Designing a nanobody against a Treble clef zinc finger domain-containing protein

The target is a Treble clef zinc finger domain-containing protein from Eubacteriales.

Target sequence, possibly one domain of the protein: MNNSLAEVHPELITEWSEKNLPLTPDDITFGSNKKVWWKGTCGHEWQTSVKARSNGEKCPISAIMDCRKARMHLSFCAKN

Starting nanobody binder, numbered sequentially along the chain: QVQLVESGGGLVQTGDSLRLSCAASGRTSSTYLMGWFRQAPGKERELVAAIILYIGGTYYADFAKGRFTISRDNAKNMLYLRMSSLKPEDTAVYYCAAADSYRVSLRREYMKYWGQGTQVTVSS

Modelled complex:
């Protein structure tokens, strides 16, 4: 597939959750609105669109933990 | 490039177990997906099982679920297929395959590297 997620963002392949199989990073374009499962360095699995992940949307748990380490107001950290 | 060599095939009886091995060599650092395919006489090659090397995710064809296990030894560059409860319909040539650099697909057309195959024959 041209412009597949694997072709355009090979760095994201390692975050592809096995829950998506048989759907693979070469079966979907990097700009797709289809929500899929991701498993990043945070160790948690979450769903967001391929487009959102390609644009930099990260694991919601990791974002909450980073926010708490920076001692920001809880309302900012509780977004996810 | 990548070279693949299968071993471990043979003649076995219905209900037996067998472990296939695939030795990978060459430039394997960009290989993200490997798998096993099989081809019975007069049929096209079909996916048996695959493993996504970075996340360890596995996929099995319906006929393999519960009977076959794919695994990988990254240090030895070995891919394995343990087959149990073998049936005569499992008789085929089994091929080790690896996807092209950075490709992650279960489709046969994405497999760039293939071994020569190892014959598995399951008698009644």

All structures are computed, and every binding outcome comes from a predicted interface score rather than a measurement.

1. What do Y59F in the binder's CDR2 and Y102R and R107Y in its CDR3 do together? Result: Predicted binding is weaker, and the starting design remains the parent sequence. In the parent, binder Tyr59 rests against target Leu21 and Pro22, while binder Tyr102 and Arg107 only graze the target. The substitutions remove a hydroxyl and move a positive charge along CDR3. The variant cannot be placed reliably, so its contacts offer no explanation.

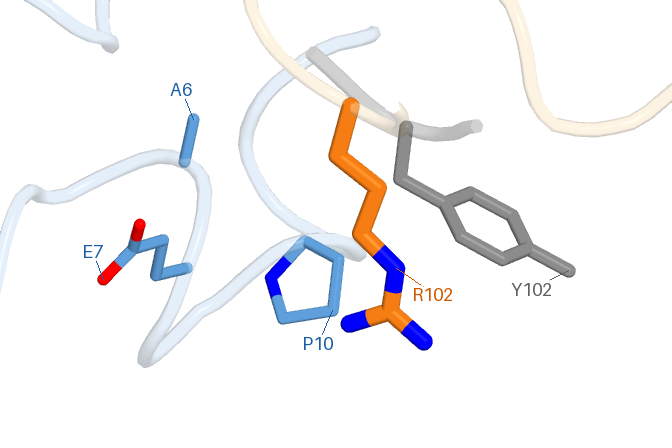
Y102R is shown with target Ala6, Glu7 and Pro10, with the old side chain gray, the new one orange and target residues blue. Here and below, any dashes link polar atoms that lie close in one sampled model; the discussion ignores those that don't recur across predictions.

2. How does the binder fare with I52L and G57A in CDR2 and V104F in CDR3? Result: Predicted affinity is lower, so the set is dropped. Binder Ile52 lies against target Leu21, and binder Val104 contacts target Ile13 and Pro25 while its backbone hydrogen-bonds to target Thr24 and Asp26. The trial reshapes both side chains and replaces a flexible glycine. No dependable binding arrangement emerges, and no single substitution can be blamed.

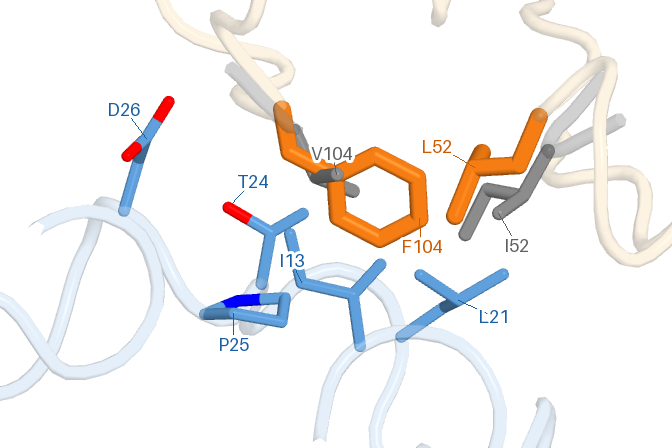
V104F and I52L are shown with target Ile13, Leu21, Thr24, Pro25 and Asp26.

3. What happens with V104Y alone, in CDR3? Result: Predicted binding is much stronger, and this variant becomes the parent sequence. Where valine met target Ile13 and Pro25, tyrosine meets target Ala6, Ile13 and Asp26, and its backbone still bonds to target Thr24 and Asp26. The larger ring probably covers this partly nonpolar surface better. Elsewhere, binder Tyr54 gains contact with target Ile13, and binder Ile55 and Thr58 with target Glu18, while binder Tyr32 and Arg103 lose packing.

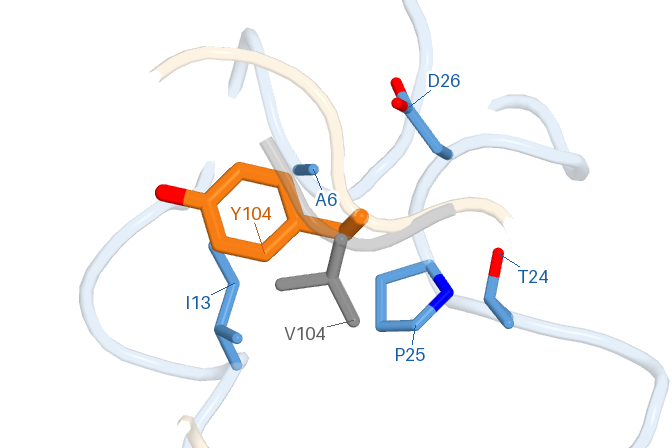
V104Y is shown with target Ala6, Ile13, Thr24, Pro25 and Asp26.

4. What follows from Y59W in CDR2 with R103K and S105N in CDR3? Result: The variant is far inferior by the score, and the parent sequence stays. In the parent, binder Tyr59 covers target Leu21 and Pro22, binder Ser105 hydrogen-bonds to target Asp27, and binder Arg103 makes only faint contact. Each replacement keeps its chemical class, but the extra bulk at 59 or 105 may fit poorly. The modelled complex is too uncertain to confirm this.

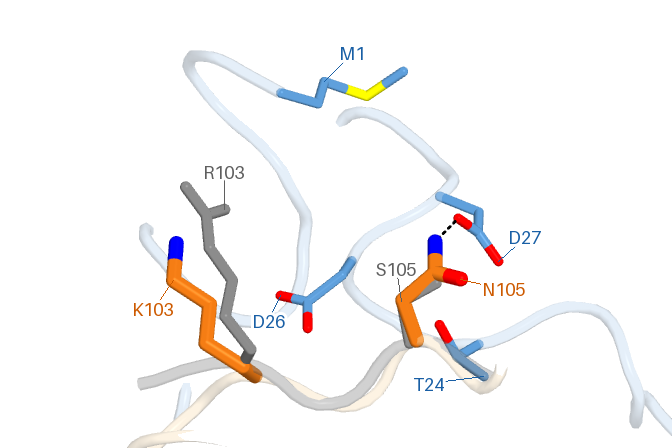
S105N and R103K are shown with target Met1, Thr24, Asp26 and Asp27.

5. How do G57A in CDR2 and R103K and L106M in CDR3 affect the design? Result: They are expected to hurt greatly and are not kept. Binder Leu106 sits against target Pro22 and Thr24, whereas binder Gly57 and Arg103 hardly reach the target. Methionine is more flexible than leucine, and alanine restricts the backbone more than glycine. Either could matter, as could the lysine, but the variant has no reliable placement to inspect.

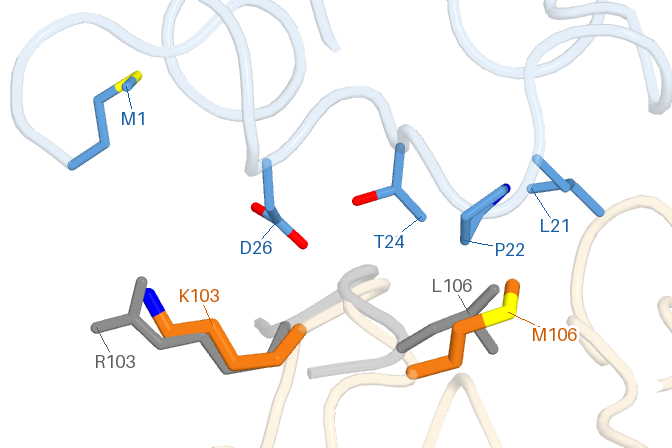
L106M and R103K are shown with target Met1, Leu21, Pro22, Thr24 and Asp26.

6. What is the effect of T58I in CDR2 with A99L and Y102V in CDR3? Result: Predicted affinity is much lower, and the parent sequence is unchanged. Binder Thr58 hydrogen-bonds through its backbone to target Glu18, binder Tyr102 brushes target Asp26, and binder Ala99 has no lasting contact. Isoleucine could in principle keep a backbone bond, so these contacts do not explain the loss. How the variant would sit is unresolved.

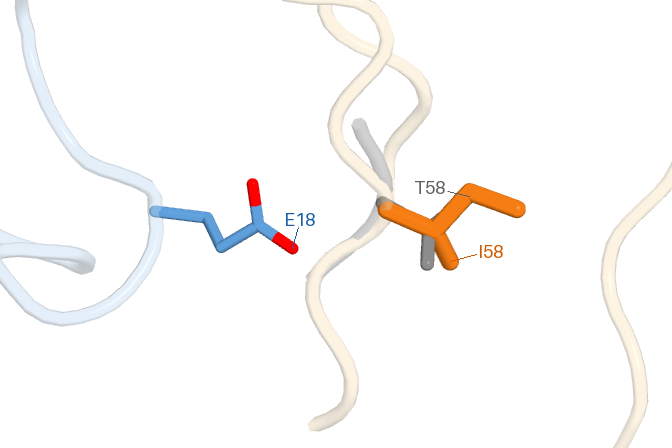
T58I is shown with target Glu18.

7. What do Y104I, L106P and Y110D, all in CDR3, do? Result: Predicted binding is far weaker, so none is carried forward. The trial removes the binder's Tyr104 ring from target Ala6, Ile13 and Asp26, and puts a rigid proline where binder Leu106 meets target Pro22 and Thr24. It also adds a negative charge at a position bordering target Asp26 and Asp27. Each is a plausible cost, though the variant yields no trustworthy complex.

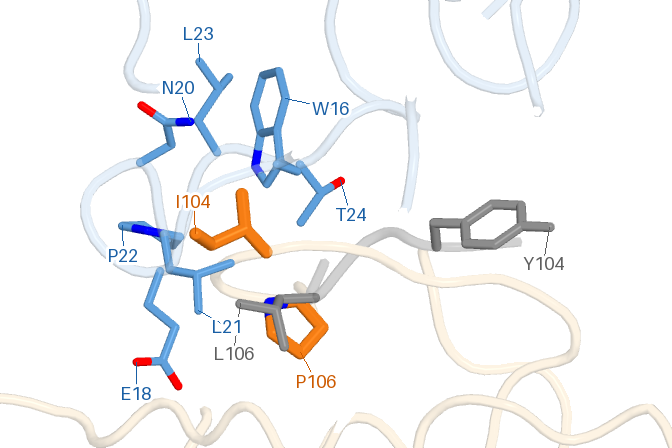
Y104I and L106P are laid onto the parent's pose, with target residues including Trp16, Leu21, Pro22 and Thr24.

8. How does G57K in CDR2 combine with R103N and L106M in CDR3? Result: By the score the combination is far inferior, and it is set aside. Binder Gly57 skims target Glu18, so a lysine there might offer a charge pair, but at the price of backbone freedom. The binder also loses the Arg103 charge near target Asp26 and alters the side chain facing target Pro22 and Thr24. With the variant's position uncertain, the cause remains open.

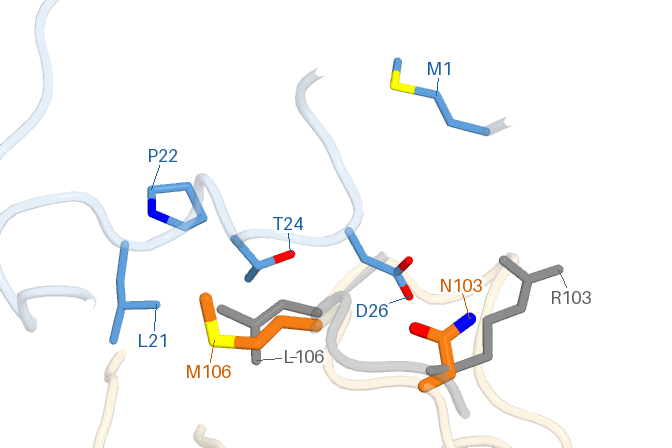
L106M and R103N are laid onto the parent's pose, with target Met1, Leu21, Pro22, Thr24 and Asp26.

9. What comes of I52V, G56N and T58Y, all in CDR2? Result: Predicted affinity is higher, and all three enter the parent sequence. Binder Val52 keeps the nonpolar contact that isoleucine made with target Leu21. Binder Asn56 has no persistent contact, where glycine grazed target Glu18. Binder Tyr58 lightly touches target Glu18 and Leu21, without the backbone hydrogen bond that threonine made. These contacts do not account for the gain, which belongs to the set as a whole.

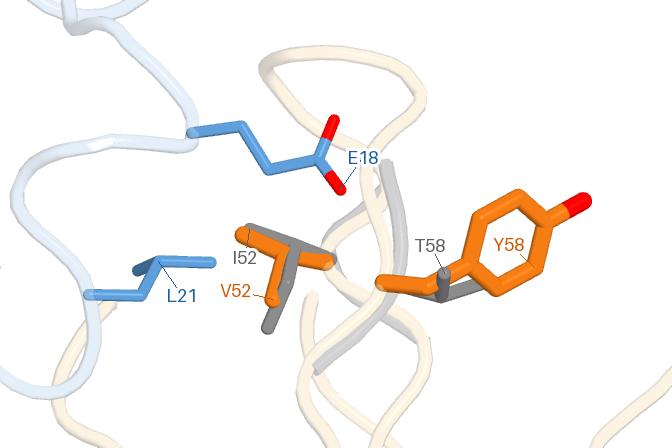
T58Y and I52V are shown with target Glu18 and Leu21.

10. What happens with Y54S and Y59M in CDR2 and Y104N in CDR3? Result: The set is expected to hurt severely, and the parent sequence stands. All three binder tyrosines lie against the target: Tyr54 on target Ile13 and Pro25, Tyr59 on target Leu21 and Pro22, and Tyr104 on target Ala6, Ile13 and Asp26. Removing the rings together probably sacrifices too much nonpolar surface, although no clear binding mode is predicted for the variant.

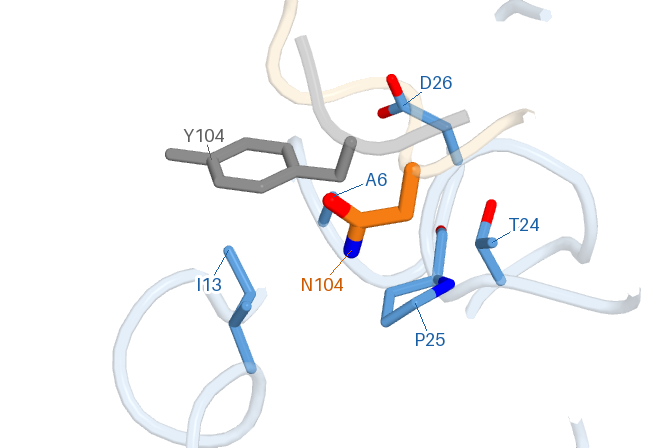
Y104N is laid onto the parent's pose, with target Ala6, Ile13, Thr24, Pro25 and Asp26.

11. How does the design respond to Y54N in CDR2 with R103S and Y104M in CDR3? Result: Predicted binding is much weaker, and the variant is dropped. Binder Asn54 only grazes target Ile13, where tyrosine packed, and position 103 stays marginal. Binder Met104 contacts target Ile13, Trp16 and Pro25 but lacks the backbone bond to target Thr24. Binder Tyr32 and Ser105 gain packing, yet the binder also loses its Ser105 bond to target Asp27 and packing on target Glu18 and Thr24. These scattered losses may outweigh the gains.

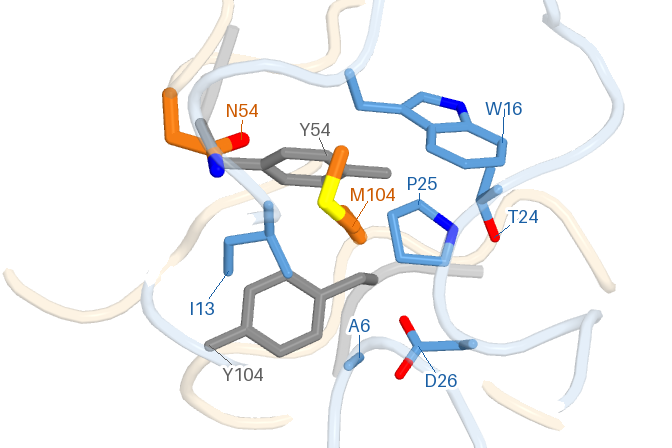
Y104M and Y54N are shown with target Ala6, Ile13, Trp16, Thr24, Pro25 and Asp26.

12. What do Y54L in CDR2 and Y102I and Y110R in CDR3 do together? Result: The variant is superior by the score and becomes the parent sequence. Binder Ile102 settles against target Ile13, where Tyr102 had no lasting contact, and binder Arg110 replaces a marginal tyrosine with a salt bridge to target Asp26. Binder Arg103 newly engages target Met1, Ala6 and Glu7. In exchange, binder Leu54 touches only lightly, binder Ile55 leaves target Glu18, and binder Tyr104 loses target Ala6 and its backbone bond to target Asp26. Better charge matching and new packing may explain the gain, but no substitution is isolated.

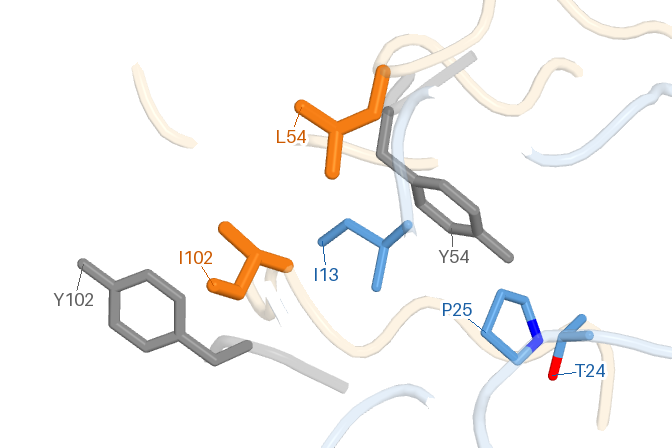
Y54L and Y102I are shown with target Ile13, Thr24 and Pro25.

13. What is the effect of T31I in CDR1? Result: Predicted affinity is about the same, and the parent sequence keeps Thr31. Neither threonine nor isoleucine holds a contact with the target here, so the added nonpolar surface presumably has nothing to rest against.

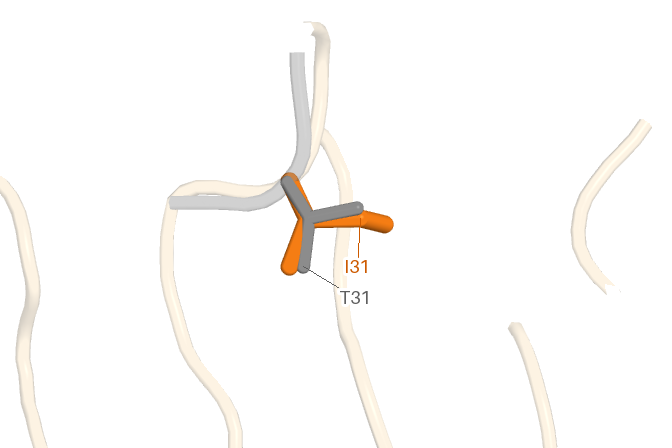
T31I is shown, with no target residue near enough to draw.

14. How does A99L in CDR3 fare alone? Result: Predicted binding is essentially unchanged, and the binder keeps Ala99. Neither side chain steadily engages the target, although binder Tyr104 loses its packing on target Ile13 in the variant. This suggests that A99L alone does not explain trial 6, though that trial has a different parent.

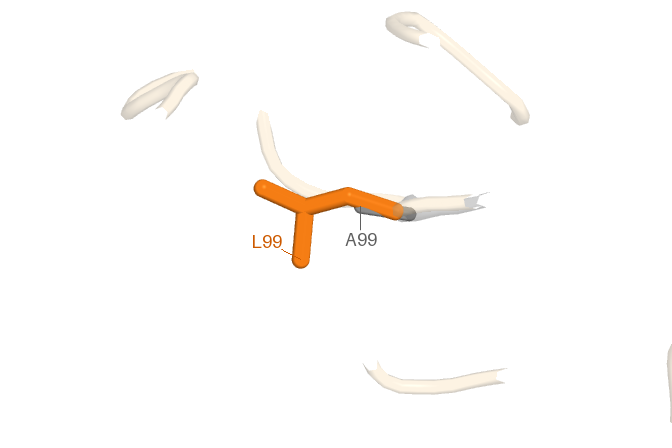
A99L is shown, with no target residue near enough to draw.

15. What follows from N56V and Y58N in CDR2 with R103T in CDR3? Result: Predicted affinity is far lower, and the parent sequence stays. In this parent, binder Arg103 hydrogen-bonds to the target's Ser4 and Met1 backbone, lies along target Ala6, Glu7 and Asp26, and forms a salt bridge with that aspartate. Short, neutral threonine is unlikely to do the same. Binder Asn56 and Tyr58 adjoin target Glu18, the latter through a backbone bond, so their replacement may also count. The variant cannot be positioned with confidence.

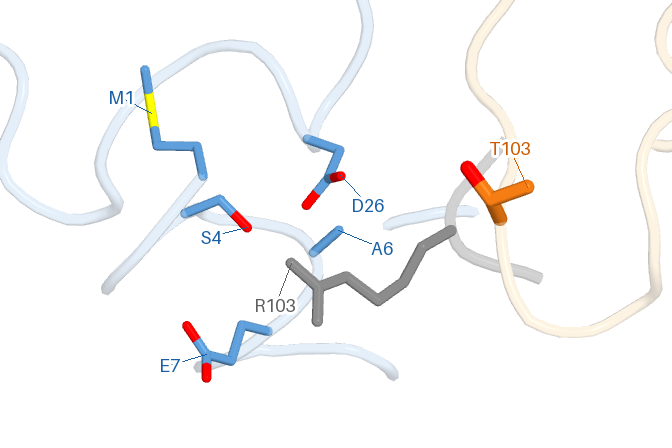
R103T is laid onto the parent's pose, with target Met1, Ser4, Ala6, Glu7 and Asp26.

16. What happens with Y58R and Y59V in CDR2 and R103Y in CDR3? Result: They are expected to hurt substantially and are discarded. Tyrosine cannot reproduce the salt bridge from binder Arg103 to target Asp26, and valine offers target Leu21 and Pro22 less surface than binder Tyr59. An arginine near target Glu18 apparently does not compensate. This is inferred from the parent, since the variant's arrangement is unreliable.

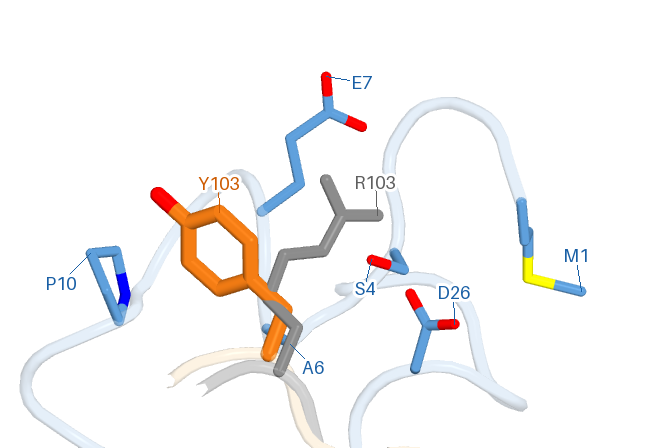
R103Y is shown with target Met1, Ser4, Ala6, Glu7, Pro10 and Asp26.

17. What does L33V in CDR1 do? Result: The variant is far inferior by the score, so the binder keeps Leu33. Neither residue has a stable target contact, yet CDR3 contacts change. Binder Ile102 loses its packing on target Ile13, and binder Arg103 loses its bond to target Met1 and packing on target Ala6, while binder Ser105 gains a bond to target Asp27. The leucine may support the binding loop from within the nanobody.

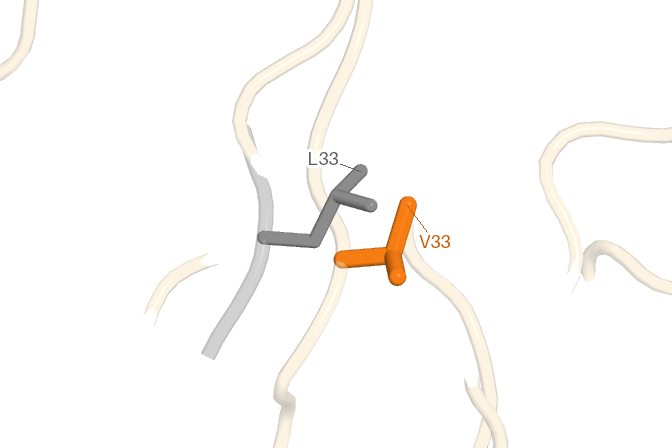
L33V is shown, with no target residue near enough to draw.

18. How does the binder fare with I55Y in CDR2? Result: Predicted binding is much weaker, and the parent sequence is retained. Binder Ile55 nestles against target Thr14 and Trp16. As the only substitution, tyrosine accounts for the drop, perhaps because its long, flat ring cannot fit where a compact branched chain does. No convincing complex is available to check this.

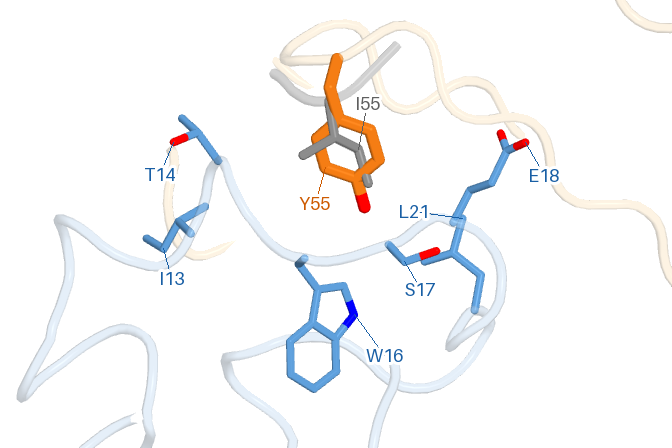
I55Y is shown with target Ile13, Thr14, Trp16, Ser17, Glu18 and Leu21.

19. What comes of Y104F in CDR3? Result: The two designs are about level by the score, and the binder keeps Tyr104. Phenylalanine gives up the hydrogen bond to the backbone of target Ile13, but preserves packing on target Ile13, Thr24 and Pro25 and the backbone bond to target Thr24. It also reaches target Trp16, while binder Leu54 gains packing on target Thr14. The ring seems to matter more than the hydroxyl, so the loss in trial 2 may reflect its other substitutions or its different parent.

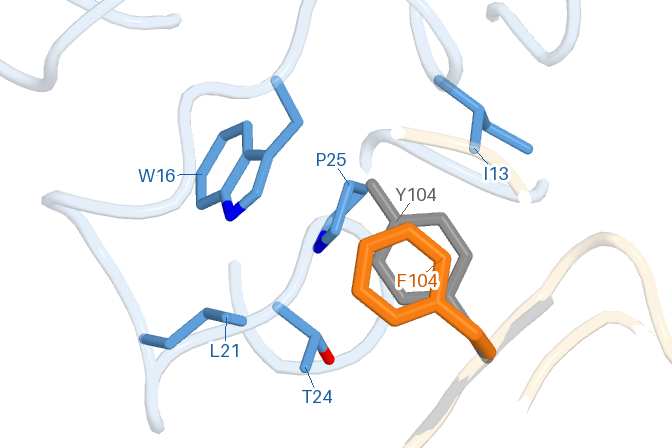
Y104F is shown with target Ile13, Trp16, Leu21, Thr24 and Pro25.

The best design overall comes from trial 12 and carries I52V, Y54L, G56N, T58Y, Y102I, V104Y and Y110R. Its interface is confidently modelled, and its predicted binding is far stronger than the starting design's.

Final sequence: QVQLVESGGGLVQTGDSLRLSCAASGRTSSTYLMGWFRQAPGKERELVAAIVLLINGYYYADFAKGRFTISRDNAKNMLYLRMSSLKPEDTAVYYCAAADSIRYSLRRERMKYWGQGTQVTVSS

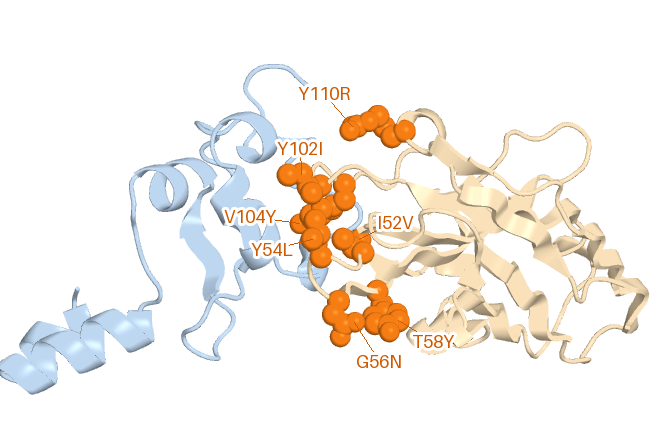
The whole final complex is shown with the target pale blue, the binder pale orange and side chains that differ from the start as orange spheres.

The predictions favor a binder that covers the target's nonpolar patches and meets its acidic residues with positive charge. In CDR3, the clearest preference is an aromatic ring at 104, tyrosine or phenylalanine, over target Ile13 and Pro25, with a backbone bond to target Thr24. Binder Ile102 and Leu106 add aliphatic contacts with target Ile13 and Pro22, respectively. Binder Arg103 and Arg110 pair with target Asp26, and binder Arg107 with target Asp27, although none of these arginines is tested alone.

In CDR2, the favored design has compact branched side chains at 52, against target Leu21, and at 55, against target Thr14 and Trp16. The backbone at binder position 58 bonds to target Glu18, and binder Tyr59 covers target Leu21 and Pro22. Larger nonpolar residues at binder positions 31 and 99 bring no predicted gain. The predictions argue against tyrosine at 55 and against shortening binder Leu33 to valine, even though it has no steady target contact. Less directly, the combined trials argue against replacing binder Tyr59, Arg103 or Leu106, or removing the ring at 104.